Designing a minibinder against L-threonylcarbamoyladenylate synthase

The target is L-threonylcarbamoyladenylate synthase from Bacteroidota, an enzyme that makes a precursor for tRNA modification. The site is a stretch of loops and short helical segments toward the C-terminal end of the chain shown.

Target sequence: MNVEILNSLKSLKNQEIILYPTDTVWGLGCDATSEKAVEKIFTLKQRSESKSLIILVSSIKMLQNYISNIPVAVLQLLKSVEKPTSIIYANPTGLAKNVIAADNTVAIRIPNNKFCKELIQQFGKPIVSTSANISGFETPKSFSEISETVLDSVHYVVNLQQEEKNEKSSTILKIEENGEITVLRP

Starting binder, 70 residues: SSEVEAEEAELLAQMSPDEQRFFRANKKYLLPQFERERAAGGESSSSTAGLLEAEYARRFLQEQREMRAQ

The two are predicted to dock like this:
């Protein structure tokens, strides 16, 4: 655990890409506050837009550094969810411009995974999470399915065994302007 | 040479397929770090790249075995 955190931190602080396990699928990650690091993600995935990027934070406290005025109902929801849940928030601050969608929104998740929580807490900043495939290819469901092209393109591959859970993508919720919560993906 | 290649192949054969992929993917980043640490520890370097890679592979395999034992 500690060696993997240290090596990941070195890569993140150098604006490089890591491949790391999450409580969903394996993810490509970088400093979510660095345009340069995020650009490397887009180059690796051979895409020019942020449509499938999710930002990971370690806690509600950290989330509140980037999203102001979170409704109490959303805070209560975040404390009660047991499944991986991403929420689309409006008007984020302090993130790289190229992780923000054209409508000024961003998807953010608090992972329920010890490695991710510890890494993000020690890094002190949010981390990008996106699937470990080149655009147009299937999402890898396990480390063994990740292509050599992806492995060769990242700076560090976190060497932790992740039990293959039949994990699908996270639930995606959106907070509408009127405060209502819309389920975009259950 | 062929003796170093045989040792590396034997070490790789002791790794699972996933461990081999971790080893290969991270070697370009971790091998230079290993060399610097080795030099700082006062160990004489033979400067033979193949011998350094075999020693790195032995260290990696030892670490994987220790992780499994925990």

All structures and binding outcomes here are computed, and none has been checked by experiment.

The starting binder presents mainly its second helix, from Asp18 to Leu30, to a target surface running from Phe143 to Asn159. Gln64, on the binder's third helix, adds a hydrogen bond. Each step makes one or two substitutions in the best design so far, the baseline, and is judged against it.

1. After R21N and Q64L, the predicted affinity for the target is lower. In the baseline, binder Arg21 hydrogen-bonds to the backbone of target Phe143, Ser144 and Ile146, rests against Leu151 and forms a salt bridge with Glu148. Binder Gln64 hydrogen-bonds to target Asn159. The variant cannot be placed reliably on the target, and either substitution could contribute.

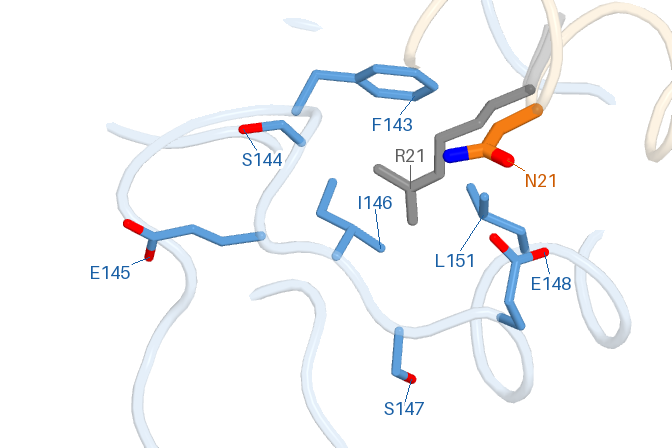
R21N laid onto the earlier pose, with the old side chain gray, the new one orange and target residues, including Phe143, Ser144 and Glu148, blue. Here and below, any dashes link polar atoms that lie close in one sampled model; only those that persist from model to model count as bonds in the text.

2. A single substitution in the binder's second helix, R21V, weakens predicted binding. No dependable pose emerges. A short, branched hydrocarbon can supply neither arginine's hydrogen bonds nor its charge, which probably accounts for the loss.

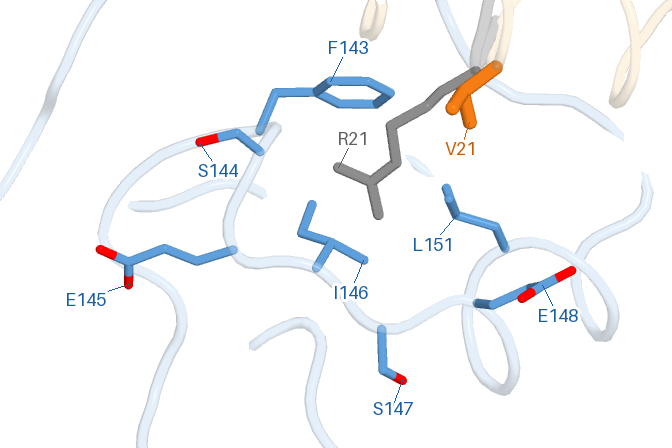
R21V beside target Phe143, Ser144, Ile146, Glu148 and Leu151.

3. When you put R21Q into the binder, modelled affinity for the target falls. Glutamine can donate hydrogen bonds, but it is shorter than arginine and offers target Glu148 no countercharge. Its placement is uncertain, and in this background polarity alone seems insufficient.

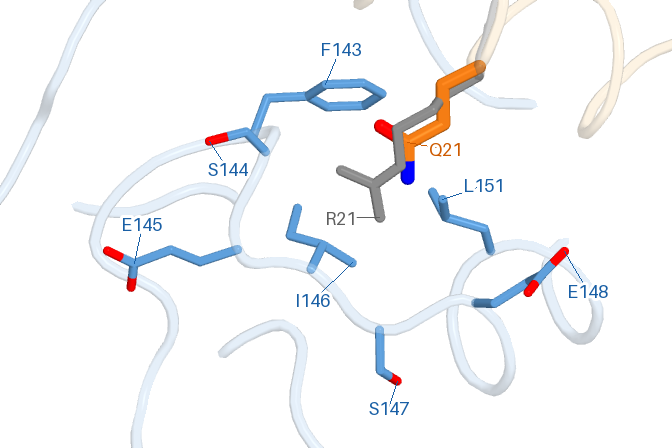
R21Q with the target segment from Phe143 to Glu148, and Leu151.

4. R21N with Y29I makes predicted binding weaker. Along with the arginine, the binder gives up a ring that lies against target His155 and Tyr156, and no convincing complex results. Since replacing Arg21 can be costly by itself, this says little about isoleucine at position 29.

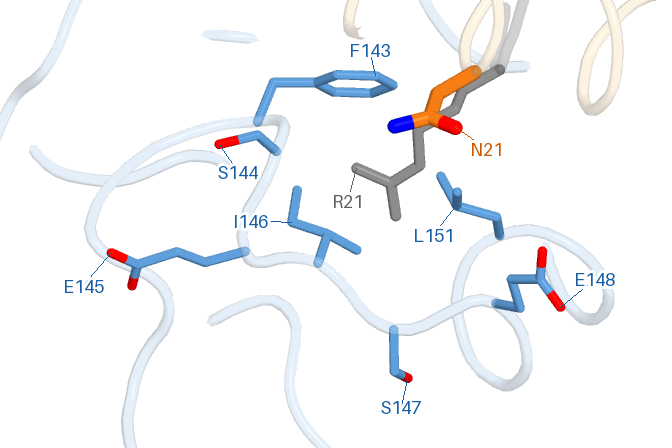
R21N near target Phe143, Ser144, Ile146 and Glu148.

5. The variant carrying R21E and K28M is predicted to be a weaker binder than the baseline. Its pose is unresolved, but the old arrangement would put a negative charge near target Glu148. Methionine also cannot make the hydrogen bond that binder Lys28 gives to the backbone of target Asp152. The two effects cannot be separated here.

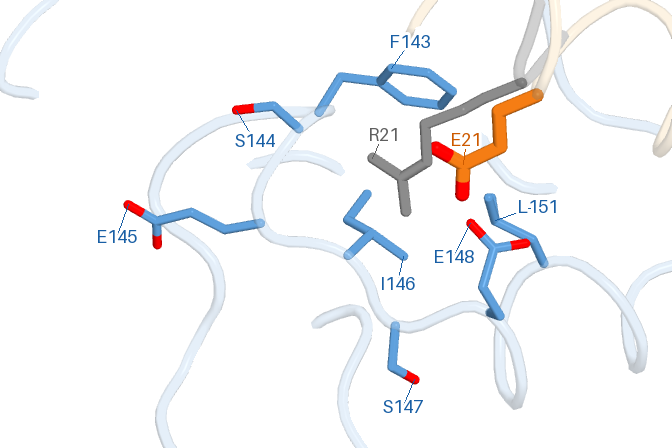
R21E laid onto the earlier pose, near target Ser144, Ile146 and Glu148.

6. After R21Q and F22L, the computed affinity is about the same, so the starting design remains the baseline. Binder Gln21 touches only target Leu151. Leu22 keeps the phenylalanine's contacts with target Val157 and Asn159 but loses Trp26, Phe143 and Val158. Elsewhere, binder Arg24 pairs with target Glu148, and binder Met67 meets target Asn159. Because R21Q alone is unfavorable, F22L appears to compensate, perhaps by letting the helix settle differently.

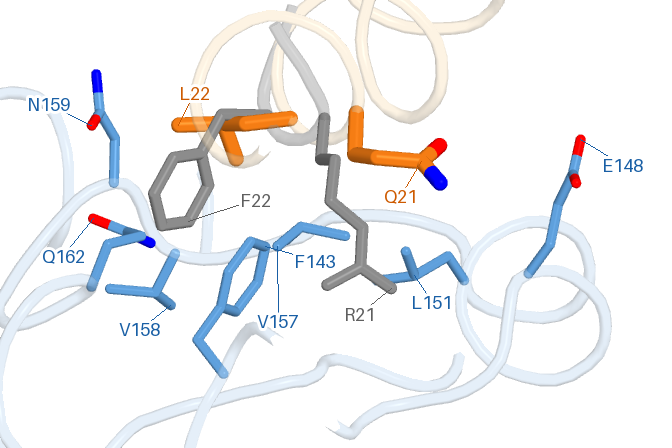
F22L and R21Q with target Phe143, Glu148, Leu151, Val157 and Asn159.

7. A hydrophobic substitution in the binder, K28V, weakens modelled binding. Valine has no side-chain donor to replace the lysine's hydrogen bond to the backbone of target Asp152, and the variant finds no reliable position. That suggests the long, amine-tipped side chain matters here.

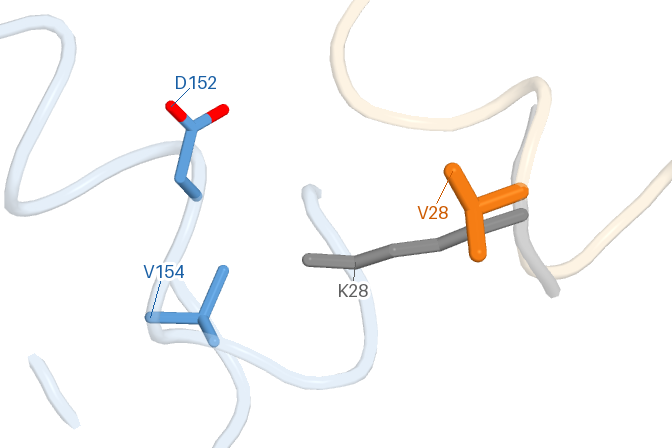
K28V laid onto the earlier pose, beside target Asp152 and Val154.

8. When you put N26Y and L30P into the binder, predicted affinity falls. Binder Asn26 hydrogen-bonds to the backbone of target Val157, and both original residues lean on target Tyr156. The new contacts cannot be read with confidence. Tyrosine probably forfeits the hydrogen bond and proline may distort the helix, but neither is tested alone.

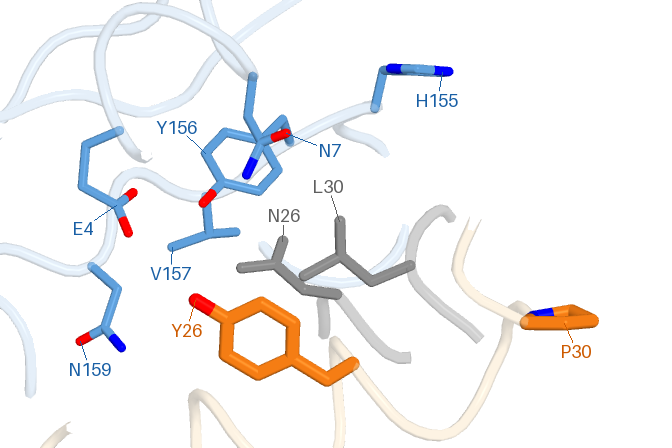
N26Y and L30P laid onto the earlier pose, near target His155, Tyr156 and Val157.

9. F22K makes predicted binding stronger, and the variant becomes the baseline. Lysine keeps the packing against target Trp26, Phe143, Val157 and Asn159, loses Val158, and adds a hydrogen bond to the backbone of Leu160. On the binder's third helix, Phe60 now reaches target Asn159, and Met67 reaches both Asn159 and Leu160. A slimmer, flexible side chain may let both helices seat better.

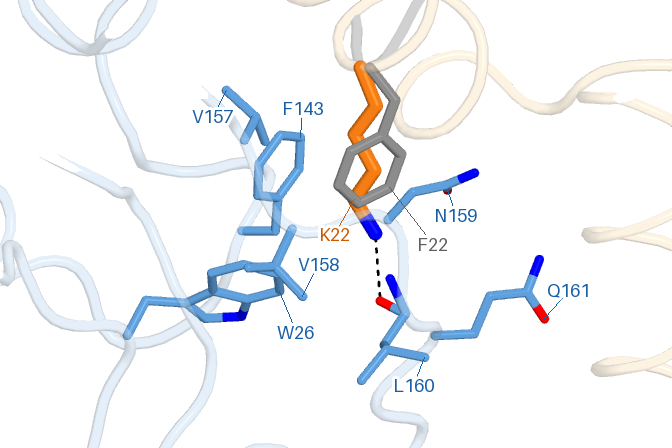
F22K among target Trp26, Phe143, Val157, Asn159 and Leu160.

10. The variant with D18I and F60A is predicted to be a far weaker binder than the baseline. Binder Asp18 normally sits against target Phe143 and Ser144, and binder Phe60 against target Asn159, but the variant has no trustworthy pose. Position 18 may need a polar residue, or removing the ring may leave the third helix poorly supported, or both.

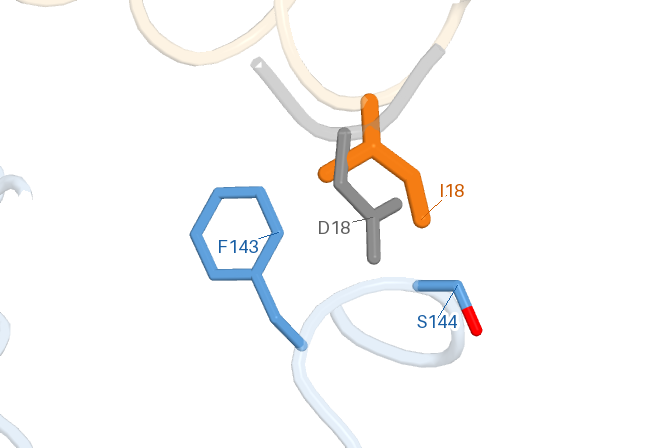
D18I beside target Phe143 and Ser144.

11. After N26S, the modelled affinity is far lower. Binder Asn26 fits against target Tyr156 and Val157 while bonding to the Val157 backbone, and with serine the docking becomes uncertain. Serine is polar but probably too short to do the same job. Together with step 8, this suggests that asparagine's particular size and geometry matter.

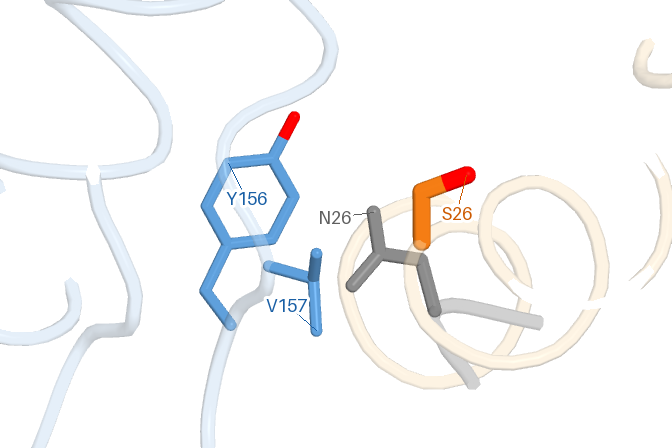
N26S laid onto the earlier pose, beside target Tyr156 and Val157.

12. Removing a hydroxyl from the binder, Y29F, strengthens predicted binding and is carried forward. In the baseline, Tyr29 touches only target His155, whereas Phe29 lies against Asn7, Lys10, His155 and Tyr156. The less polar ring seems to nestle better between the target's N-terminal helix and this loop. The gain comes despite binder Lys22 losing contact with target Val157.

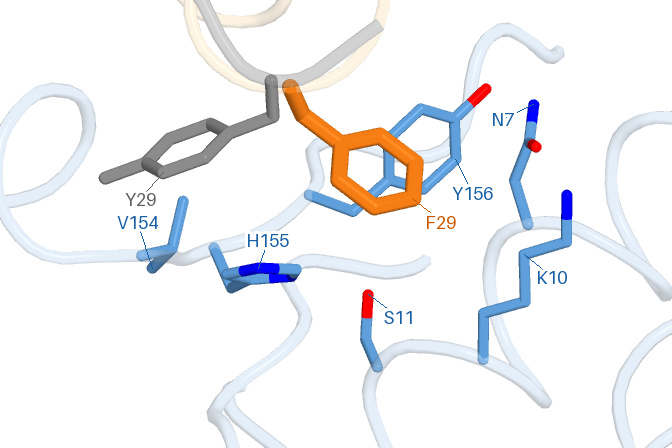
Y29F among target Asn7, Lys10, His155 and Tyr156.

13. When you put F29L into the binder, computed affinity falls sharply. Leucine is also hydrophobic, yet the variant has no well-defined binding mode. A broad, flat ring is probably needed to span the gap from target Asn7 and Lys10 to His155 and Tyr156, and Phe29 stays.

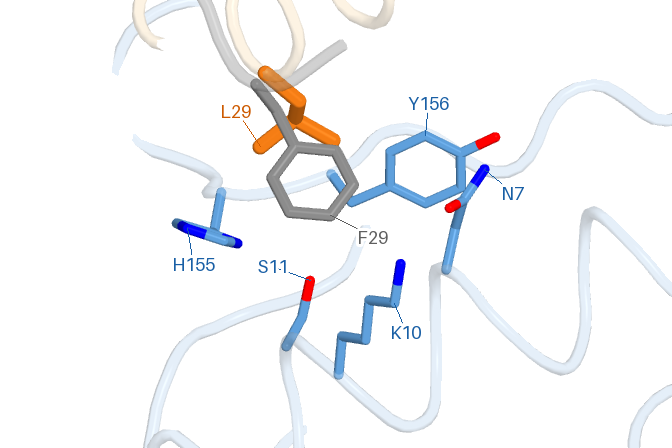
F29L laid onto the earlier pose, with target Asn7, Lys10, His155 and Tyr156.

14. G50E with M67K makes predicted binding stronger, and both third-helix substitutions join the baseline. Where binder Met67 rests on target Asn159 and Leu160, Lys67 forms a salt bridge with target Glu4 and a hydrogen bond to the Asn159 backbone. Position 50 has no persistent target contact before or after, although glutamate favors a helix more than glycine does. The gain could come from either substitution or both.

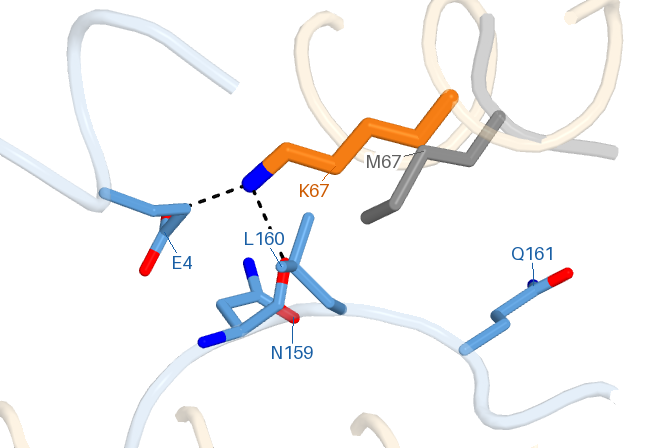
M67K near target Glu4, Asn159, Leu160 and Gln161.

15. The Q33W variant is expected to be a far weaker binder than the baseline. Gln33, on the binder's second helix, hydrogen-bonds to target Asn7 and Lys10. Tryptophan is much bulkier and lacks the amide oxygen, so it may both crowd the site and break those bonds, though no reliable pose is available to show it.

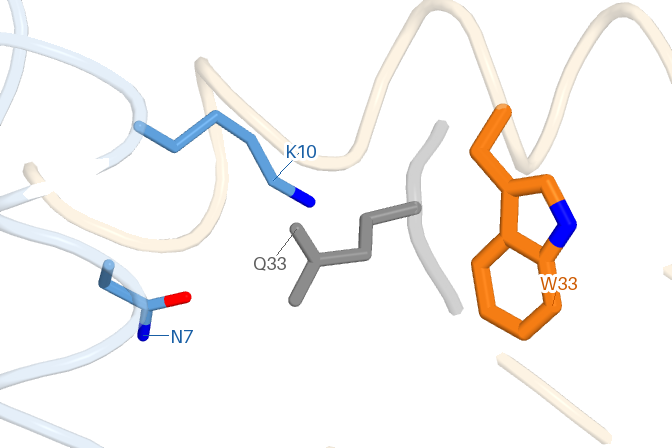
Q33W laid onto the earlier pose, beside target Asn7 and Lys10.

16. After D18N and K22L, the predicted affinity is higher, and both are kept. Binder Asn18 retains target Phe143, lets go of Ser144, and hydrogen-bonds to Glu163 and the backbone of Gln162. A neutral amide should approach that glutamate more easily than aspartate can. Binder Leu22 gives up the lysine's contact with target Phe143 and its bond to Leu160, and sits on Val157 and Asn159. Neither substitution can be credited alone.

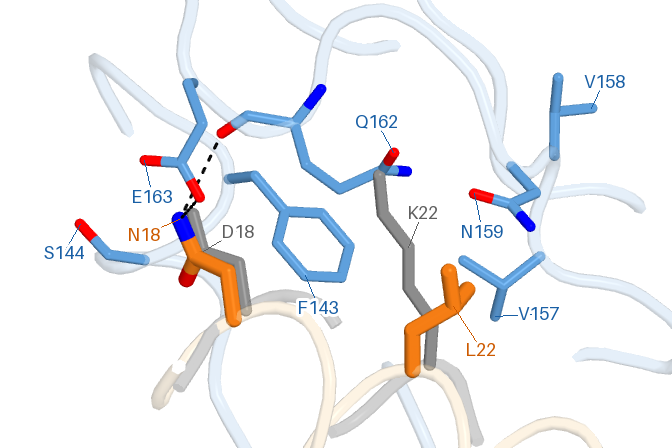
K22L and D18N with target Phe143, Val157, Asn159, Gln162 and Glu163.

17. Restoring the binder's original ring, L22F, weakens predicted binding. Phe22 keeps target Val157 and Asn159 and adds Trp26, Phe143, Val158 and Gln162. Binder Asn18 and Arg21 also gain packing, against target Gln162 and Phe143 respectively. These richer contacts do not explain the loss, but the result agrees with steps 6 and 9 in suggesting that the ring is an awkward fit.

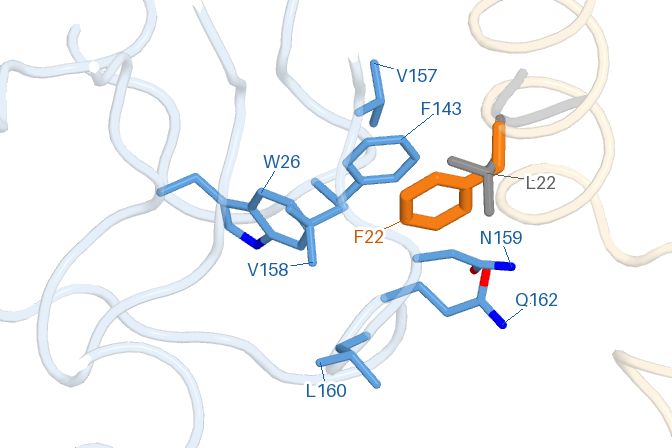
L22F among target Trp26, Phe143, Val157, Val158, Asn159 and Gln162.

The best design is the one from step 16, which is predicted to bind far better than the start and has a confidently modelled interface. Relative to the start, it carries D18N, F22L, Y29F, G50E and M67K.

Final binder: SSEVEAEEAELLAQMSPNEQRLFRANKKFLLPQFERERAAGGESSSSTAELLEAEYARRFLQEQREKRAQ

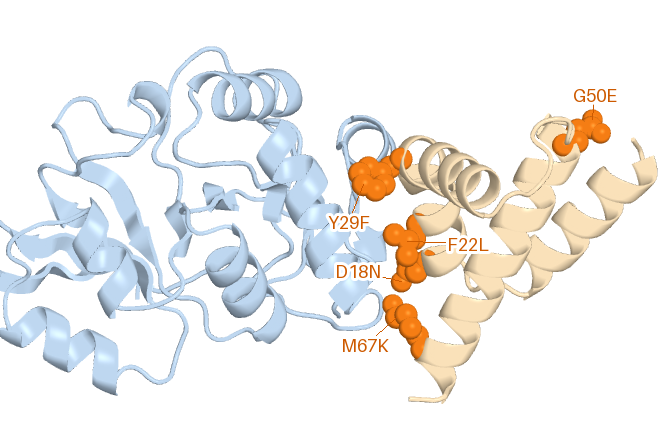
The whole final complex, with the target pale blue, the binder pale orange and the side chains that differ from the start as orange spheres.

The predictions favor a helix whose polar side chains reach the target's exposed backbone. Binder Arg21 bonds to the backbone of target Phe143, Ser144 and Ile146 and pairs with Glu148. Binder Asn26 bonds to the backbone of target Val157, and binder Lys28 to that of target Asp152 and Val154. Alongside them, binder Arg24 forms salt bridges with target Glu148 and Asp152, so positive charge appears to suit this acidic patch.

Around those anchors, the predictions favor phenylalanine over tyrosine or leucine at binder position 29, but leucine or lysine over phenylalanine at position 22. They also support a neutral amide at 18, facing target Glu163, and lysine at 67, facing target Asn159, although each is tested only alongside another substitution.

They argue against shortening or neutralizing binder Arg21 and Lys28, resizing Asn26, removing the ring at 29 or putting tryptophan in place of Gln33. On this surface, reach and shape appear to matter more than how many target residues a side chain touches.